User: What is the target?

Reply: It is a Marinomonas protein with an Hpt (histidine phosphotransfer) domain, and the sequence may cover only that domain. The site is mostly helical, with hydrophobic side chains among charged ones. All structures and outcomes here are computed, and none is measured.

User: The target sequence is: MTSTAKQFDYHDFKWRLGENTELMKVVVSEFLNEAYSFLEAIEDEVTAKNWNQVAPLAHKVKGASSEVSSLYLPSLAKKLELAARDELVDEVLLYKADLKKHFDALAEEMRVEFDL

The starting binder, a 125-residue nanobody, is: QVQLVESGGGSVQAGGSLRLSCAASGRPFSLYASAWFRQAPGKERENVAVIFAEDADTYYAESVKGRFTISRDNAKNTVYLQMNSLKPEDTAVYYCAAVYRELDGSGEPVLLLYWGQGTQVTVSS

The two are predicted to dock like this:
Amino acid sequence: MTSTAKQFDYHDFKWRLGENTELMKVVVSEFLNEAYSFLEAIEDEVTAKNWNQVAPLAHKVKGASSEVSSLYLPSLAKKLELAARDELVDEVLLYKADLKKHFDALAEEMRVEFDL
Amino acid sequence: QVQLVESGGGSVQAGGSLRLSCAASGRPFSLYASAWFRQAPGKERENVAVIFAEDADTYYAESVKGRFTISRDNAKNTVYLQMNSLKPEDTAVYYCAAVYRELDGSGEPVLLLYWGQGTQVTVSS
């Protein structure tokens, strides 16, 4: 069953950027490239079992996604950060997968919204 | 409180150059991005250029690519717009803007935009 899901708080993001959709588009473009890069790095570090490197990458995803008013990524990134810090491997794998899934949904929604 | 002060506006003939400056005060350490906007009479304000603080990555509107250059001097907390090959269509009030990282009530980072008061650029044919 598909609902009208929102992946980010569009109106909060717009208000904070002075009601300027051109600037929102530029910021979103930067965010998508940056977050994708962090998620790919997380994949690499998980494969290498470098838990010390997964946690700070997850922290960066949390901060970046908060800046664009993402509804779901900050909490998932926080869970991944804590799981990696504690070296809870099964939880790392679970939250990594959930984070990627929600990032893909957010990215699709943002690309449609801002014609990217 | 962030204050942005533009300078460098004026009148030039088509083909000429101007350099705009925007000095920021009040919040030197949480800058996310600096930007220039412009508003021509009867038109909506439009983004001209953006420079990101972290990596100095830049964005330009198609109408100014190759003619305008945004840059920043971190030591002076000042952003510049070098405008070359100016056209009458570039006539507008130019606004400096800055986006800062703030914390919301939950301690999460958010972005917040601040505006300067604008400086007039007039390009005559």
């Amino acid at each position: 069953m598909t609902s009208t899901a929102k992946q980010f708080d569009y109106h909060d993001f717009k208000w904070r950027l002075g009601e300027n959709t051109e600037l929102m588009k530029v910021v979103v473009s930067e965010f998508l490239n940056e977050a994708y890069s962090f998620l790919e790095a997380i994949e690499d570090e998980v494969t290498a079992k470098n838990w010390n490197q997964v946690a700070p990458l997850a922290h960066k995803v949390k901060g970046a996604s908060s800046e664009v008013s993402s509804l779901y990524l900050p909490s998932l990134a926080k869970k991944l950060e804590l799981a990696a810090r504690d070296e809870l491997v099964d939880e790392v794998l679970l939250y990594k997968a959930d984070l990627k899934k929600h990032f893909d949904a957010l990215a699709e929604e943002m690309r449609v919204e801002f014609d990217l | 409180q962030v204050q942005l002060v533009e300078s460098g506006g004026g009148s030039v003939q088509a083909g000429g150059s101007l350099r705009l400056s925007c000095a920021a005060s009040g919040r030197p350490f949480s800058l996310y991005a600096s930007a220039w906007f412009r508003q021509a009479p009867g038109k909506e304000r439009e983004n001209v250029a953006v420079i990101f603080a972290e990596d100095a990555d830049t964005y330009y509107a198609e109408s100014v690519k190759g003619r305008f250059t945004i840059s920043r001097d971190n030591a002076k907390n000042t952003v510049y717009l070098q405008m070359n090959s100016l056209k009458p269509e570039d006539t507008a009030v130019y606004y400096c803007a800055a986006v800062y990282r703030e914390l919301d009530g939950s301690g999460e980072p958010v972005l917040l935009l601040y505006w300067g008061q604008g400086t007039q650029v007039t390009v005559s044919s």

How do they meet?

Reply: Residues are numbered sequentially along each chain, without an antibody numbering scheme. The binder's framework, CDR1 and CDR2 cover target Glu22, Leu23, Val26, Val27 and Glu30. CDR3 reaches target Arg16, Leu17 and the stretch from Lys62 to Glu67. This design is the first running best.

User: Summarise the binding consequence of Phe52Lys with Tyr59Val.

Reply: Predicted binding is reduced. Both CDR2 aromatics originally rest against target Val26. Lys52 trades that packing for a salt bridge to target Glu30, while Val59 makes no lasting contact. The charge pair apparently cannot make up for uncovering a hydrophobic surface.

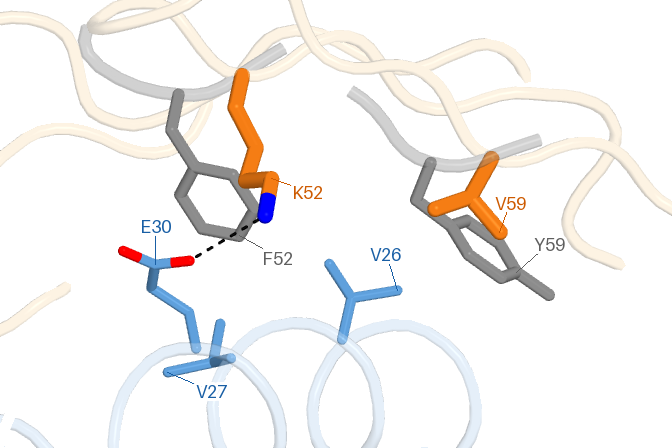
Phe52Lys and Tyr59Val near target Val26, Val27 and Glu30, with old side chains gray, new ones orange and target residues blue. Only one of the repeated predictions is pictured each time, with dashes for its possible hydrogen bonds; some don't hold up in repeat predictions, and the text doesn't count them.

User: Would Tyr59Met alone count as affinity maturation?

Reply: No, it sharply erodes predicted affinity. Met59 still touches target Val26, though binder Glu108, over in CDR3, loses its links to target Lys62 and Ser66. A flat ring may support the pose better than a flexible chain, but the local contacts do not explain so large a drop.

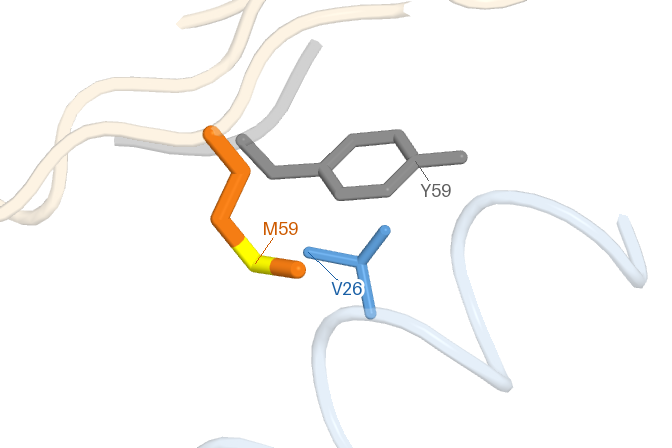
Tyr59Met beside target Val26.

User: Does the Tyr32Asp variant bind more tightly than the running best?

Reply: No, it is expected to bind far less tightly. Tyr32 in CDR1 lies against target Val27, and with aspartate there is no reliable pose. A short acid probably covers the valine poorly and is repelled by nearby target glutamates.

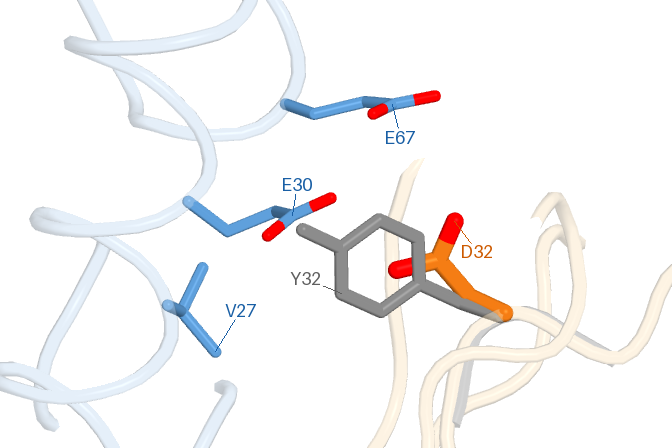
Tyr32Asp overlaid on the earlier pose, with target Val27, Glu30 and Glu67.

User: Does Leu111Glu improve complementarity?

Reply: No, modelled binding worsens greatly. Leu111 in CDR3 packs against target Glu67, whereas the variant has no dependable placement. Replacing a hydrophobic contact with a like charge is a plausible cause.

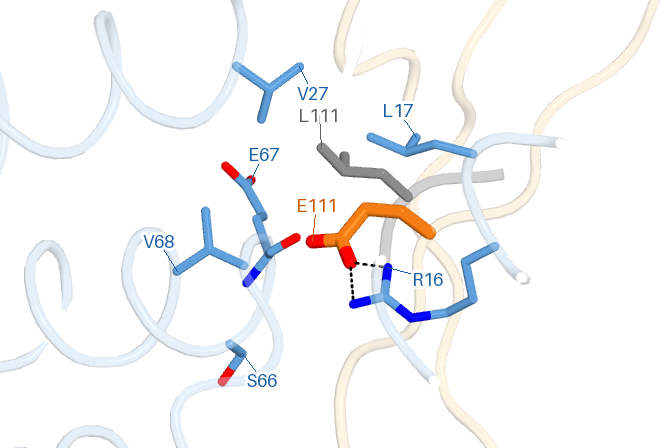
Leu111Glu among target Arg16, Leu17, Val27 and Glu67.

User: What is the consequence of Pro109Thr with Leu111Tyr?

Reply: Predicted binding is greatly reduced, and the pose becomes uncertain. Pro109 in CDR3 originally lies against target Gly63, Ser66 and Glu67, with a backbone hydrogen bond to the last. Threonine may loosen the loop, or tyrosine may crowd the Leu111 site; the pair cannot separate these.

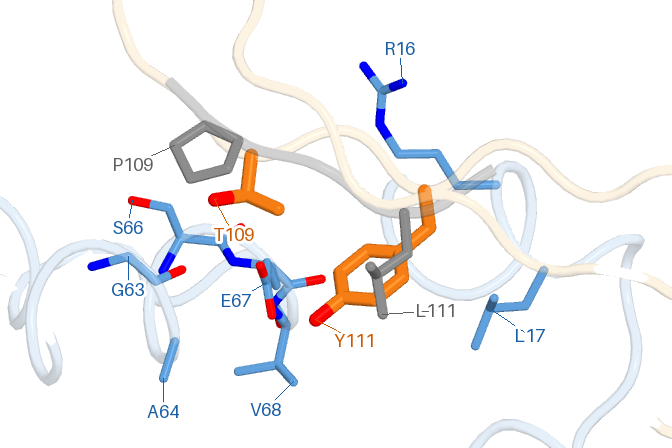
Pro109Thr and Leu111Tyr overlaid on the earlier pose, with target Leu17, Gly63, Ser66 and Glu67.

User: Would Ala53Val with Arg101Thr mature affinity?

Reply: Yes, predicted affinity rises, and both mutations join the running best. In CDR3, Thr101 replaces arginine's salt bridge to target Glu67 with a hydrogen bond and keeps the packing. CDR2 position 53 has no stable contact before or after, but neighbouring Phe52 now reaches target Val27. Either mutation could be helping the loops settle.

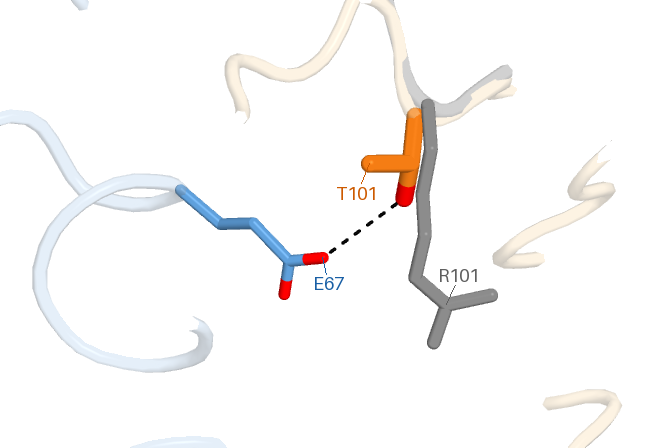
Arg101Thr beside target Glu67.

User: Does Tyr59His with Pro109Ile bind more tightly than that?

Reply: No, less tightly in the prediction. His59 still meets target Val26. Ile109 keeps target Ser66 but loses proline's contact with target Gly63 and its backbone bond to Glu67. A less suitable loop shape or the smaller, more polar ring could be responsible.

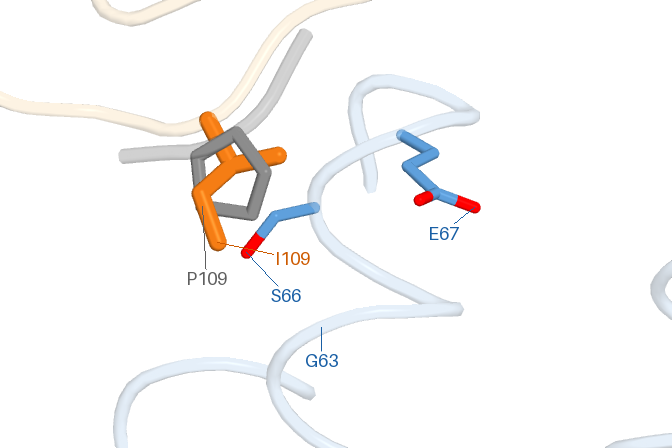
Pro109Ile near target Gly63, Ser66 and Glu67.

User: Do Asp57Tyr and Val110Gln improve the fit?

Reply: No, computed binding worsens. Asp57 in CDR2 presses against target Glu30 despite their like charges, while tyrosine only grazes it. Gln110 in CDR3 keeps valine's packing on target Arg16 and adds hydrogen bonds to that residue and the target Ser66 backbone. These seemingly helpful contacts leave the decline unexplained.

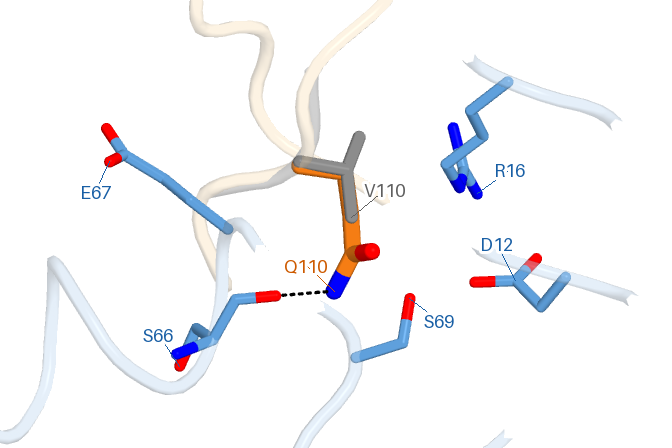
Val110Gln near target Arg16, Ser66 and Glu67.

User: Summarise the effect of Val50Tyr with Glu108Gln.

Reply: Expected binding is much reduced. Val50 in CDR2 touches target Val26, and tyrosine extends to target Leu23 as well. However, binder Phe37 loses Leu23 and binder Phe52 loses target Val27, suggesting that the ring displaces its neighbours. Gln108 also gives up the hydrogen bond to target Ser66.

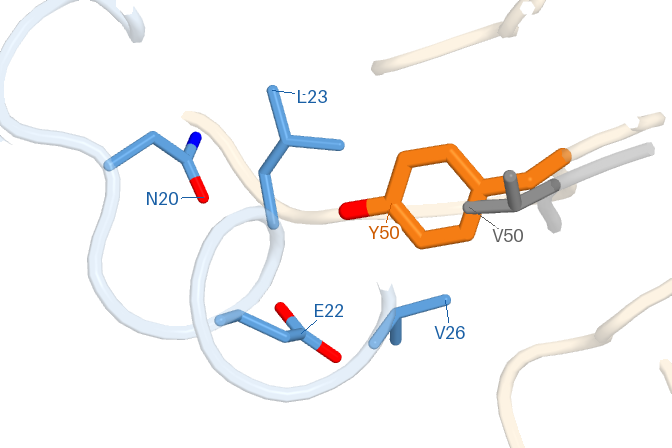
Val50Tyr near target Leu23 and Val26.

User: Is Val50Trp with Glu108Trp an affinity-maturing change?

Reply: No, predicted affinity falls steeply, and no trustworthy pose emerges. Bulky rings replace the valine at target Val26 and the glutamate bonded to target Ser66. Crowding at binder position 50 would fit both aromatic variants, although each also changes position 108.

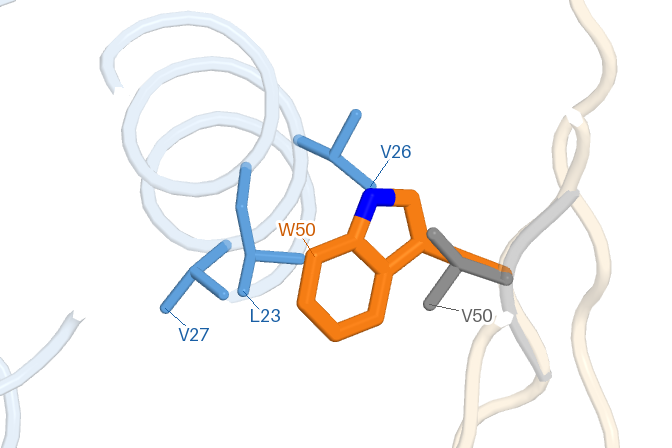
Val50Trp overlaid on the earlier pose, with target Leu23, Val26 and Val27.

User: Does Tyr32Arg with Leu111Thr bind more tightly than the running best?

Reply: No, far less tightly as modelled, with the placement unresolved. In the running best, Tyr32 covers target Val27 and joins Leu111 against target Glu67. Arginine could complement that acid, but the pair removes hydrophobic surface that probably matters more.

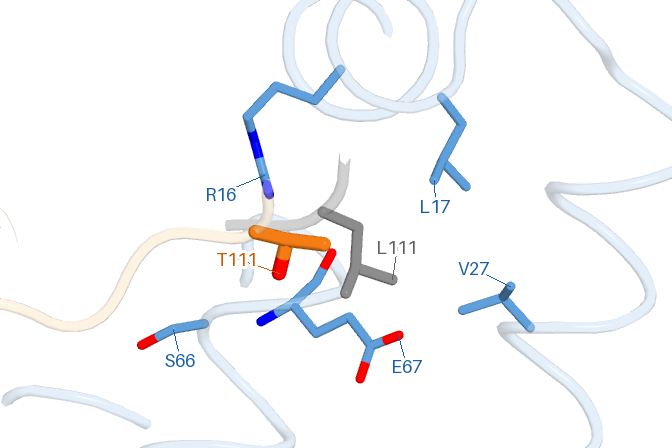
Leu111Thr among target Leu17, Val27 and Glu67.

User: Do Glu108Leu and Pro109Gly improve complementarity?

Reply: No, predicted binding is about unchanged, so neither is kept. Leu108 loses the hydrogen bond to target Ser66 and only brushes it and target Pro74. Gly109 lacks proline's packing, but its backbone bonds to target Ser66 and Glu67. Backbone contacts may compensate for side chains here.

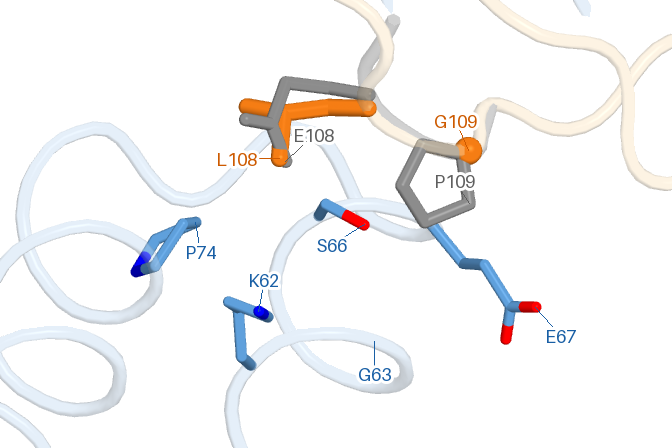
Glu108Leu and Pro109Gly near target Lys62, Ser66, Glu67 and Pro74.

User: What does Leu111His do to binding?

Reply: It greatly reduces predicted binding. Leucine's contact with target Glu67 gives way to an uncertain pose. Every replacement tried here is more polar and differently shaped, which suggests that the position needs a fitted aliphatic side chain.

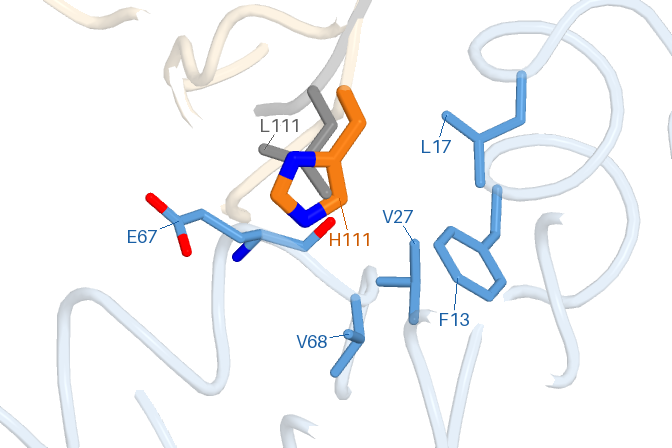
Leu111His overlaid on the earlier pose, with target Phe13, Leu17, Val27 and Glu67.

User: Would Glu54Arg with Leu112Asn mature affinity?

Reply: Yes, computed affinity improves, and both are carried forward. Glu54 in CDR2 hardly meets target Glu34, whereas arginine forms salt bridges to both target Glu34 and Glu67. In CDR3, Asn112 swaps leucine's packing on target Arg16 for a hydrogen bond. The charge reversal suits this acidic patch, though its contribution is not isolated.

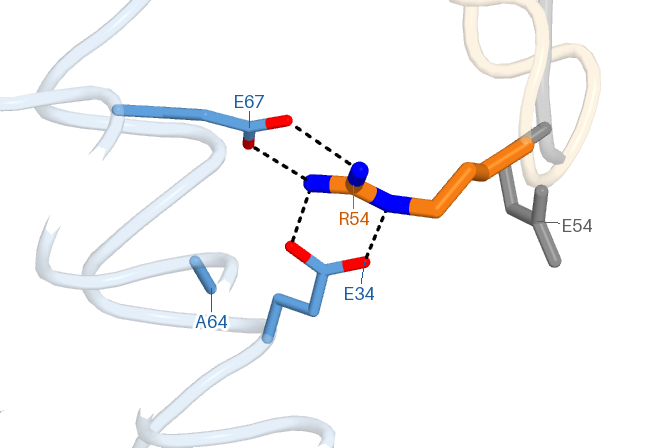
Glu54Arg near target Glu34, Ala64 and Glu67.

User: Does Asp55Ser bind more tightly still?

Reply: Yes, it is predicted to bind more tightly and becomes the running best. Asp55 in CDR2 holds a negative charge close to target Glu30, and serine hydrogen-bonds to that residue instead. The gain probably comes from turning repulsion into attraction.

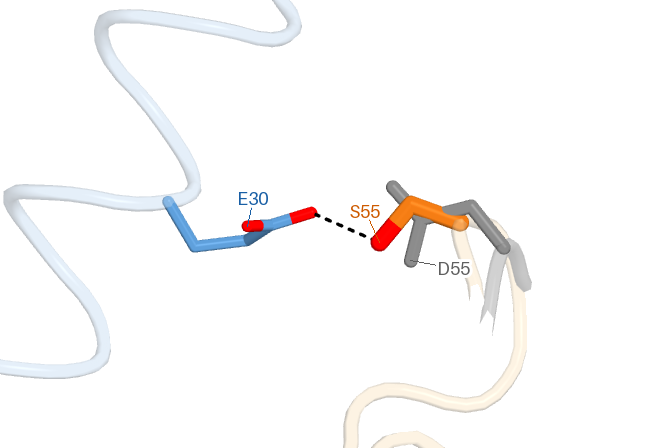
Asp55Ser beside target Glu30.

User: Do Phe52Tyr and Arg54Lys improve the fit?

Reply: No, modelled binding is far worse. Tyr52 keeps packing on target Val26 and Glu30 and bonds to the Val26 backbone, but loses target Val27. Lys54 pairs with target Glu34 alone, presumably because it lacks arginine's broad charged group to reach Glu67 too. Either loss could matter.

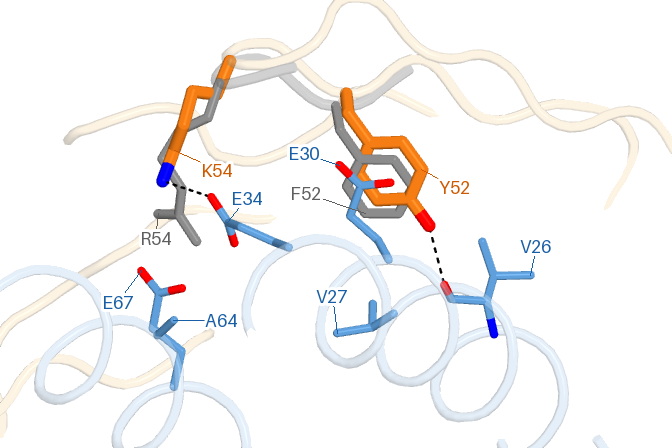
Phe52Tyr and Arg54Lys near target Val26, Val27, Glu30, Glu34 and Glu67.

User: Which design comes out best overall?

Reply: The one carrying Ala53Val, Glu54Arg, Asp55Ser, Arg101Thr and Leu112Asn. Its predicted binding is far better than the starting design's, and its modelled interface is confident, although Asn112's hydrogen bond does not persist in it.

Its sequence is: QVQLVESGGGSVQAGGSLRLSCAASGRPFSLYASAWFRQAPGKERENVAVIFVRSADTYYAESVKGRFTISRDNAKNTVYLQMNSLKPEDTAVYYCAAVYTELDGSGEPVLNLYWGQGTQVTVSS

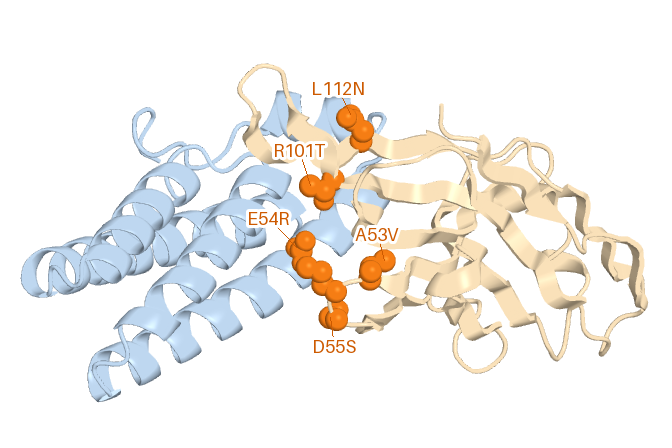
The whole final complex, with the target pale blue, the binder pale orange and side chains that differ from the start as orange spheres.

User: What does this target want from a binder?

Reply: The predictions favor hydrophobic cover for target Leu17, Leu23, Val26 and Val27. On the binder, that means aromatic Tyr32, Phe52 and Tyr59, compact Val50 and aliphatic Leu111. Binder Phe37, Val99 and Leu113 also pack there, but are untested.

The target's glutamates appear to suit well-placed hydrogen-bond donors: binder Ser55 for Glu30, Thr101 for Glu67, and Arg54 spanning Glu34 and Glu67. Binder positions 108 and 109 tolerate some change, with backbone bonding retained in the variant that holds level.

The predictions argue against an acid at binder position 32, 55 or 111, polar replacements for Leu111 and, less certainly, large rings at position 50. They also discourage giving up hydrophobic packing merely to add a salt bridge or hydrogen bond.